Engineer: The target is a PemK-like plasmid maintenance toxin from Hyphomicrobiales: MLPAEIKVGHVFRYSYLWHWQHREGREEGDKDRPCLVLALVAMQEDGSPVVRVLPITHSPPSDPDDAIEIPAAVKLRLRLDGERSWIVLTESNRFAWPGPDIRPLETESGYYGPLPPSLFAAVKRRFIAIATGQAHTSTSRTA

The starting binder is a nanobody: DVQLVESGGGLVQPGGSLRLSCAASESIADIPVMAWYRQGPGEQRELVAVILGLSDTDYADSVKGRFTISRDNAKNMVYLLMSNLRPEDTAVYYCNRSPNVPWGQGTQVTVSS

In silico complex, binder last:
């Protein structure tokens, strides 16, 4: 199923475009990955919401402040794989929902599920700290 | 180069209300976090309110429940609605996306009987 509605704080499958790929002129990422819906950032005139999403990766951050590790228990509940994963805080993709890069899941909702409220709150606090320190890079996706 | 111009300050009695405005010269839709800061006499500038996206807000403990930050991306505006104002809220108020970006002139709020 593809997600029918935006669920902030939920993890979904998405063809994330890394900033370095964008700088090389790419319009598509290398593969699909879990991504977190961080925030609704605008509404277009036609009522289409614009969202910001954060990528989840198996690559540990060089600086531990640049990402938040997802606890193994949370990964199990979301039915993500067994490898260590981090929510990256230093870059994001922004796009009009749903866009062409969202991928279906076998779930009825089209999402893996929500982060626990305390983890999502920590992600938001750390993201705000980074974004207000000018360390964050936003990539706009074409529709 | 986004320029931010604060307005809406003034003299108000304790218990009063003001709405501060922050006008941006360019679109702020791409800016993930906007914030209000304030600097009282002889004090360092402090973070007062933040908004992530359109509606996810947080506040300094000293203003929680009395101040409301909002943003209107269509008008390129950020607002701070201040209610139940107190003498200790007297300060120059600034909006910015980051303390590392040049500050505007700010807008003076004075709460005095």
């Amino acid at each position: 199923m593809l997600p029918a509605e935006i669920k902030v704080g939920h993890v979904f499958r998405y063809s994330y475009l890394w900033h370095w790929q964008h700088r090389e002129g790419r319009e598509e990422g290398d593969k699909d990955r879990p991504c977190l819906v961080l925030a609704l950032v605008a509404m277009q005139e036609d009522g289409s919401p614009v969202v910001r999403v954060l990528p989840i990766t198996h690559s540990p951050p060089s600086d531990p402040d640049d990402a938040i590790e997802i606890p193994a228990a949370v990964k199990l509940r979301l039915r993500l794989d067994g490898e260590r994963s981090w929510i990256v805080l230093t870059e994001s993709n922004r796009f009009a929902w749903p866009g062409p890069d969202i991928r279906p899941l076998e779930t009825e909702s089209g999402y893996y599920g929500p982060l626990p409220p305390s983890l999502f709150a920590a992600v938001k606090r750390r993201f705000i700290a980074i974004a207000t320190g000018q360390a964050h890079t936003s990539t706009s996706r074409t529709a | 180069d986004v320029q931010l111009v604060e307005s809406g300050g003034g003299l108000v009695q304790p218990g009063g209300s003001l709405r501060l405005s922050c006008a941006a010269s360019e679109s702020i839709a791409d800016i993930p976090v906007m914030a209000w800061y304030r600097q009282g006499p002889g004090e360092q500038r402090e973070l007062v309110a933040v908004i992530l996206g359109l509606s996810d807000t947080d506040y300094a403990d000293s203003v929680k429940g009395r101040f409301t930050i909002s943003r209107d991306n269509a008008k390129n505006m950020v607002y701070l609605l201040m209610s139940n104002l107190r003498p200790e809220d007297t300060a120059v108020y600034y909006c910015n996306r980051s303390p590392n970006v040049p500050w505007g002139q700010g807008t003076q709020v004075t709460v005095s009987s």

How does it sit on the target?

Analyst: All structures and outcomes here are computed, not measured. Numbering is sequential along each chain, with no antibody scheme.

The binder's CDR2 loop spans a target strand and helix. Its L54 lies along strand residues L40 to A42, while V50, L52 and D56 meet the helix around K124 and I128. In CDR1, P32 and V33 rest against that helix too, and D30 forms a salt bridge with target R94. CDR3 reaches target T132, near the helix's end, through S98 and P99.

Engineer: Call the best design so far the parent. What does the first trial, N100V in CDR3, do?

Analyst: Predicted affinity is essentially unchanged, so the parent stays. Asparagine only grazes target G133 and Q134, and valine only grazes G133. A backbone hydrogen bond appears between binder A29 and target R94, without evident benefit.

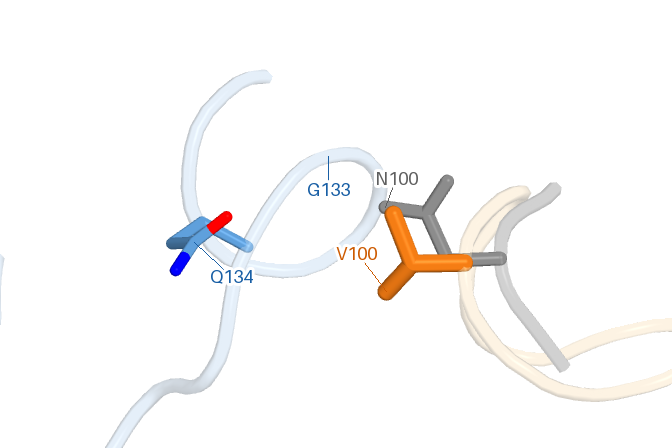
N100V beside target G133 and Q134, with the old side chain gray, the new one orange and target residues blue. Only one of the repeated predictions is pictured each time, with dashes for its possible hydrogen bonds; the text goes by what most predictions agree on, which may be fewer bonds.

Engineer: What about L52E in CDR2?

Analyst: Predicted affinity falls sharply, and the edit is dropped. Binder L52 nestles among target L38, K124, F127 and I128, whereas the glutamate variant cannot be placed reliably. Burying a charge in such greasy surroundings is probably costly, even with a lysine nearby.

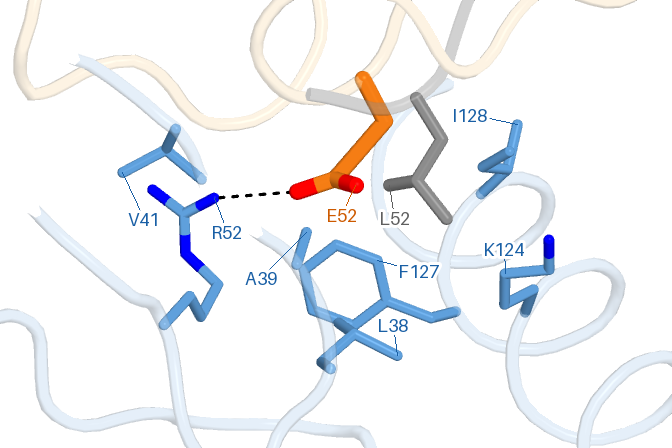
L52E among target residues including L38, K124, F127 and I128.

Engineer: And L52I at the same position?

Analyst: It is inferior by the score, so leucine stays. The pose is uncertain, leaving no new contacts to compare. Isoleucine is also hydrophobic but branches closer to the backbone, which suggests that shape matters between target L38 and the helix.

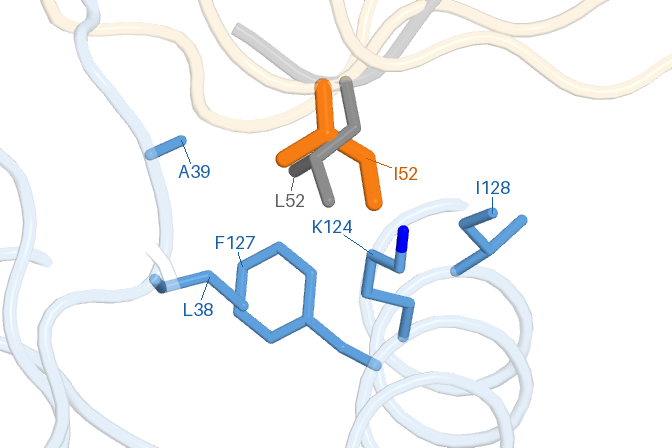
L52I with target L38, A39, K124, F127 and I128.

Engineer: How does P99I in CDR3 fare?

Analyst: Predicted affinity rises greatly, and this becomes the parent. Proline simply rests on target T132. Isoleucine makes a backbone-to-backbone hydrogen bond with T132 and lies against G133. Proline has no backbone NH, so replacing it plausibly supplies a donor for an exposed carbonyl at the helix's end.

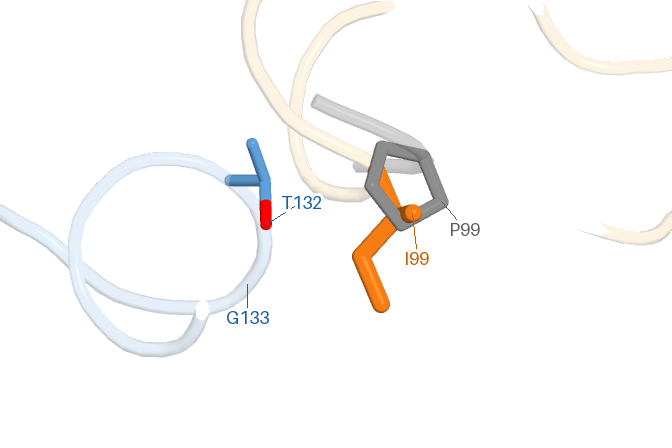
P99I beside target T132 and G133.

Engineer: What happens next door with S98P?

Analyst: It is predicted to be very harmful and is not kept. Proline touches target A131 and T132, but serine's hydrogen bond to the T132 backbone disappears, as does the one from binder I99. The rigid ring cannot donate a hydrogen bond and may also pull its neighbor out of line.

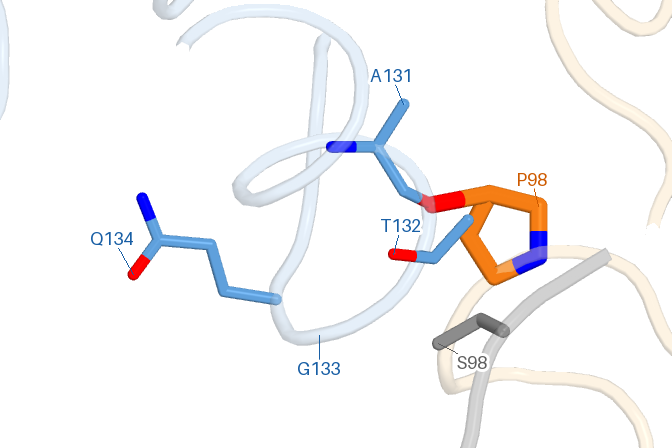
S98P with target A131, T132, G133 and Q134.

Engineer: Back in CDR2, what does L52K give?

Analyst: A design far inferior by the score, so the parent stands. Leucine's fit against the strand and helix gives way to an unreliable pose. With both charges and isoleucine faring poorly, the site appears to need a nonpolar side chain of a particular shape.

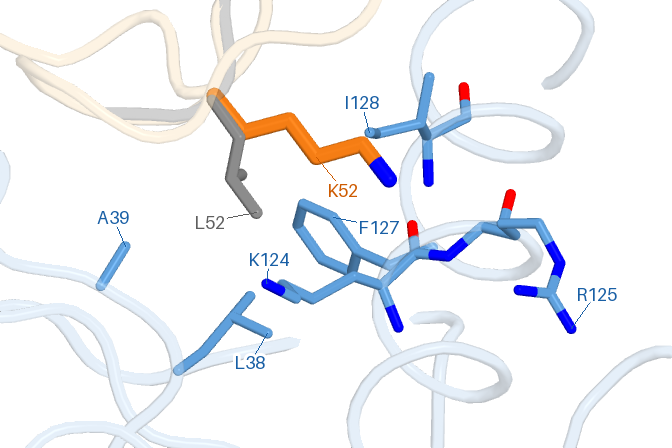
L52K laid onto the earlier design's pose, near target L38, K124, F127 and I128.

Engineer: How about V33L in CDR1?

Analyst: Predicted affinity falls steeply, and valine is retained. Leucine keeps valine's contacts with target I128, A131 and T132 but loses F127. Binder L52 also loses target I128, although binder P32 picks up target H136. The longer side chain seems to disturb the close fit along the helix.

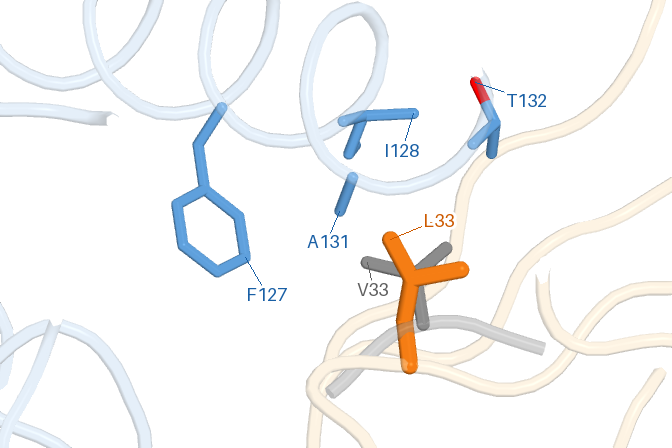
V33L against target F127, I128, A131 and T132.

Engineer: What is the effect of R97I in CDR3?

Analyst: The edit is predicted to be harmful and is left out. Arginine only brushes target A131 and T132, and isoleucine has no consistent contact. Binder S98 also stops packing against T132. Arginine may help position the loop, but its own contacts explain little.

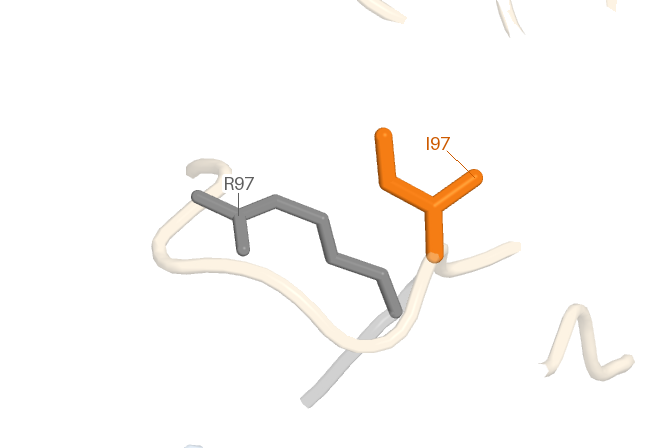
R97I, with no target residue close enough to be drawn.

Engineer: And V50F in CDR2?

Analyst: By the score it is far inferior, so valine remains. V50 sits against target I128, while the variant has no dependable pose. An aromatic ring is probably too bulky for that space.

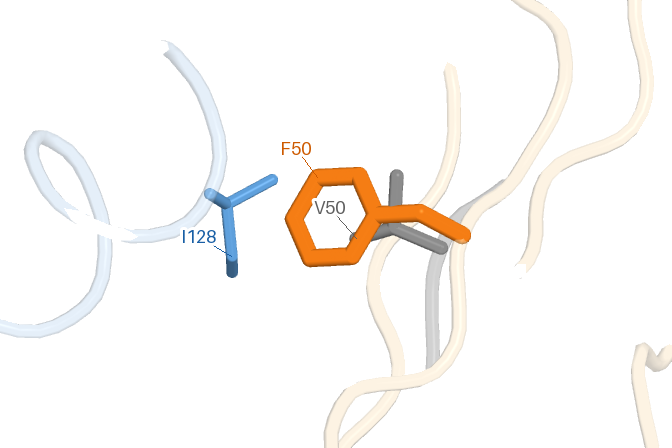
V50F beside target I128.

Engineer: What does G53R do in that loop?

Analyst: Predicted affinity falls a long way, and the parent is unchanged. Glycine lightly touches target A39, L40 and V41, and with arginine the binder's placement is uncertain. There may be no room for a large side chain beside the strand, or the turn may need glycine's backbone flexibility.

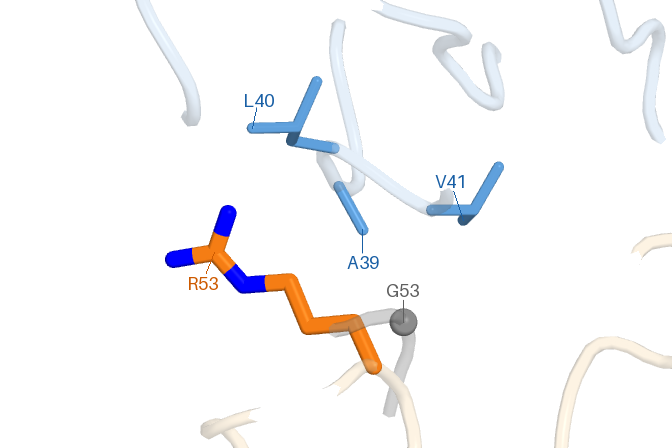
G53R near target A39, L40 and V41.

Engineer: How does L54I/S98N, across CDR2 and CDR3, compare?

Analyst: The pair is superior by the score, and both edits enter the parent. Like leucine, I54 bonds backbone to backbone with target L40 and covers L40, V41 and A42. N98 still leans on target T132, but hydrogen-bonds to the backbone of A131 instead of T132, perhaps through its longer reach. This trial alone cannot divide the credit.

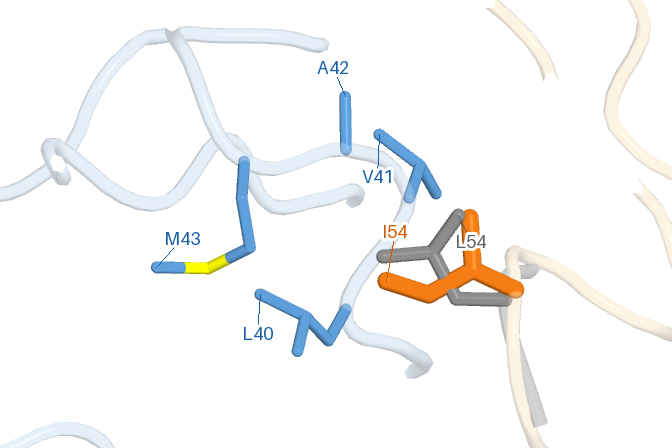
L54I along target L40, V41, A42 and M43.

Engineer: What follows from I54Q?

Analyst: Predicted affinity falls, so isoleucine stays. Glutamine preserves the backbone bond to target L40 and the packing against V41, but no longer packs against L40 or A42. This nonpolar stretch of strand apparently prefers a hydrophobic partner.

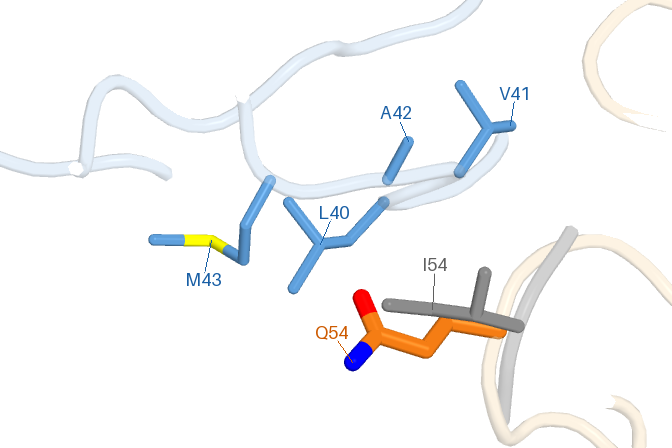
I54Q along target L40, V41, A42 and M43.

Engineer: And I99R in CDR3?

Analyst: It is predicted to be harmless but offers no gain, so the parent keeps I99. The backbone bond to target T132 survives, while the packing against G133 is lost, along with binder L52's contact with target I128. That supports the idea that the gain from replacing proline comes mainly from the backbone.

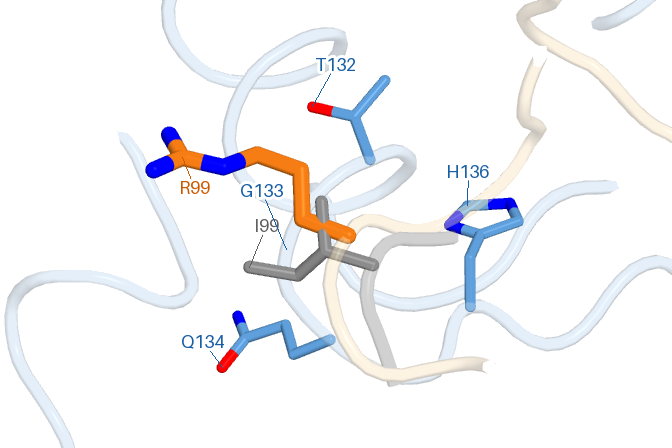
I99R near target T132, G133, Q134 and H136.

Engineer: What about P32I in CDR1?

Analyst: It is predicted to be helpful and is carried forward. Isoleucine keeps proline's contacts with target R52 and F127 and adds V41, though binder V33 loses F127. Extending the hydrophobic contact from helix to strand plausibly outweighs that loss.

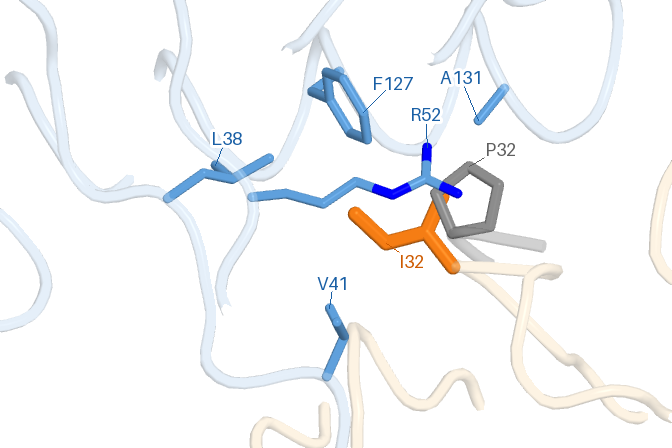
P32I among target L38, V41, R52, F127 and A131.

Engineer: What if N98S restores the original serine in CDR3?

Analyst: The reversion is inferior by the score, so N98 stays. In this parent, asparagine hydrogen-bonds to the backbones of target A131 and Q134 and lies against T132 and G133. Serine's bonding and packing are confined to T132. This isolates a benefit from asparagine in the current design, probably because its amide spans more of the helix's end.

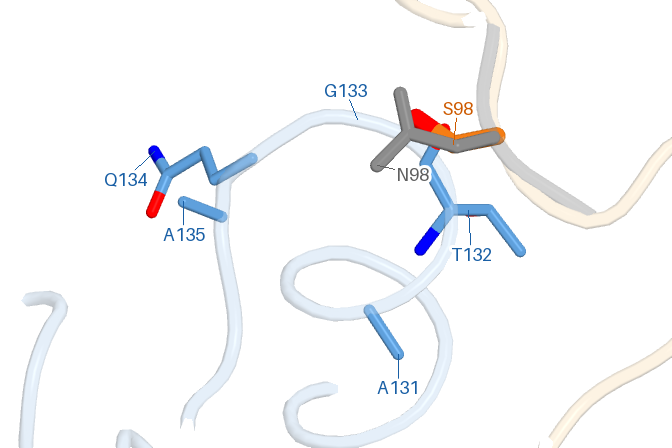
N98S beside target A131 through A135.

Engineer: How does D56T in CDR2 turn out?

Analyst: Predicted affinity falls heavily, and aspartate is kept. D56 lies against target K124 and forms a salt bridge with it, whereas neutral threonine hardly reaches that lysine. The lost charge pairing is the likely cause.

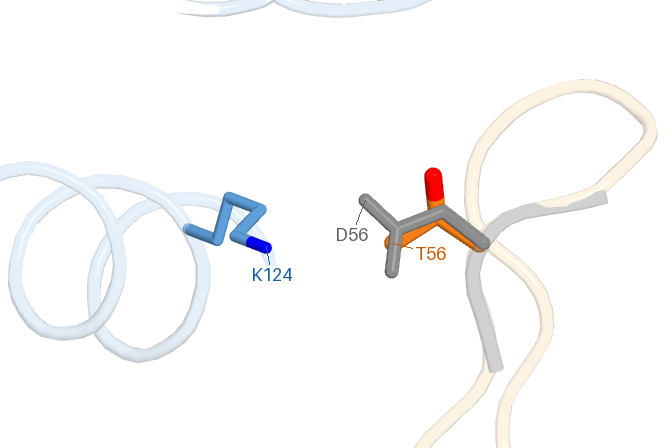
D56T beside target K124.

Engineer: Which design is best overall?

Analyst: The one carrying P32I/L54I/S98N/P99I, which is far superior to the start by the score and has a confidently predicted interface. Its sequence is: DVQLVESGGGLVQPGGSLRLSCAASESIADIIVMAWYRQGPGEQRELVAVILGISDTDYADSVKGRFTISRDNAKNMVYLLMSNLRPEDTAVYYCNRNINVPWGQGTQVTVSS

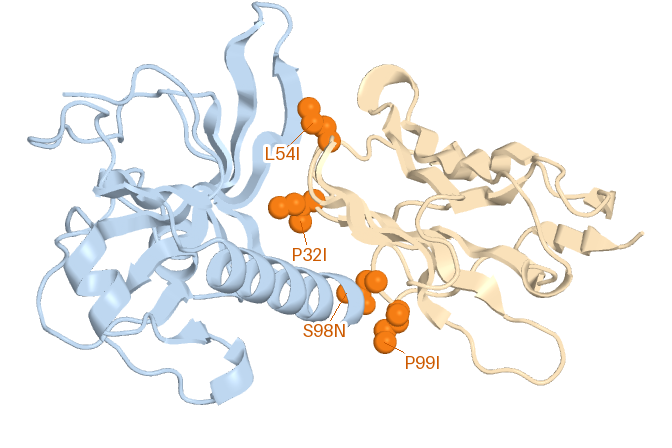
The whole final complex, with the target pale blue, the binder pale orange and side chains that differ from the start as orange spheres.

Engineer: So what does this target want from a binder?

Analyst: The predictions favor closely fitted hydrophobic side chains over the target's L38 to A42 strand and its helix around F127 and I128. On the binder, that means isoleucine at 32, valine at 33 and 50, leucine at 52, and isoleucine or possibly leucine at 54, with glycine kept at 53.

Around that patch they favor specific polar contacts: binder D56 paired with target K124, and binder N98 and the backbone at 99 bonding to the target's backbone where the helix ends. Binder D30 retains its salt bridge with target R94, though no edit tests it. Position 99 accepts isoleucine or arginine, and 100 accepts asparagine or valine.

They disfavor a charge or altered branching at binder position 52, extra bulk at 33, 50 or 53, glutamine at 54, losing the acid at 56, isoleucine at 97, and proline at 98 or 99.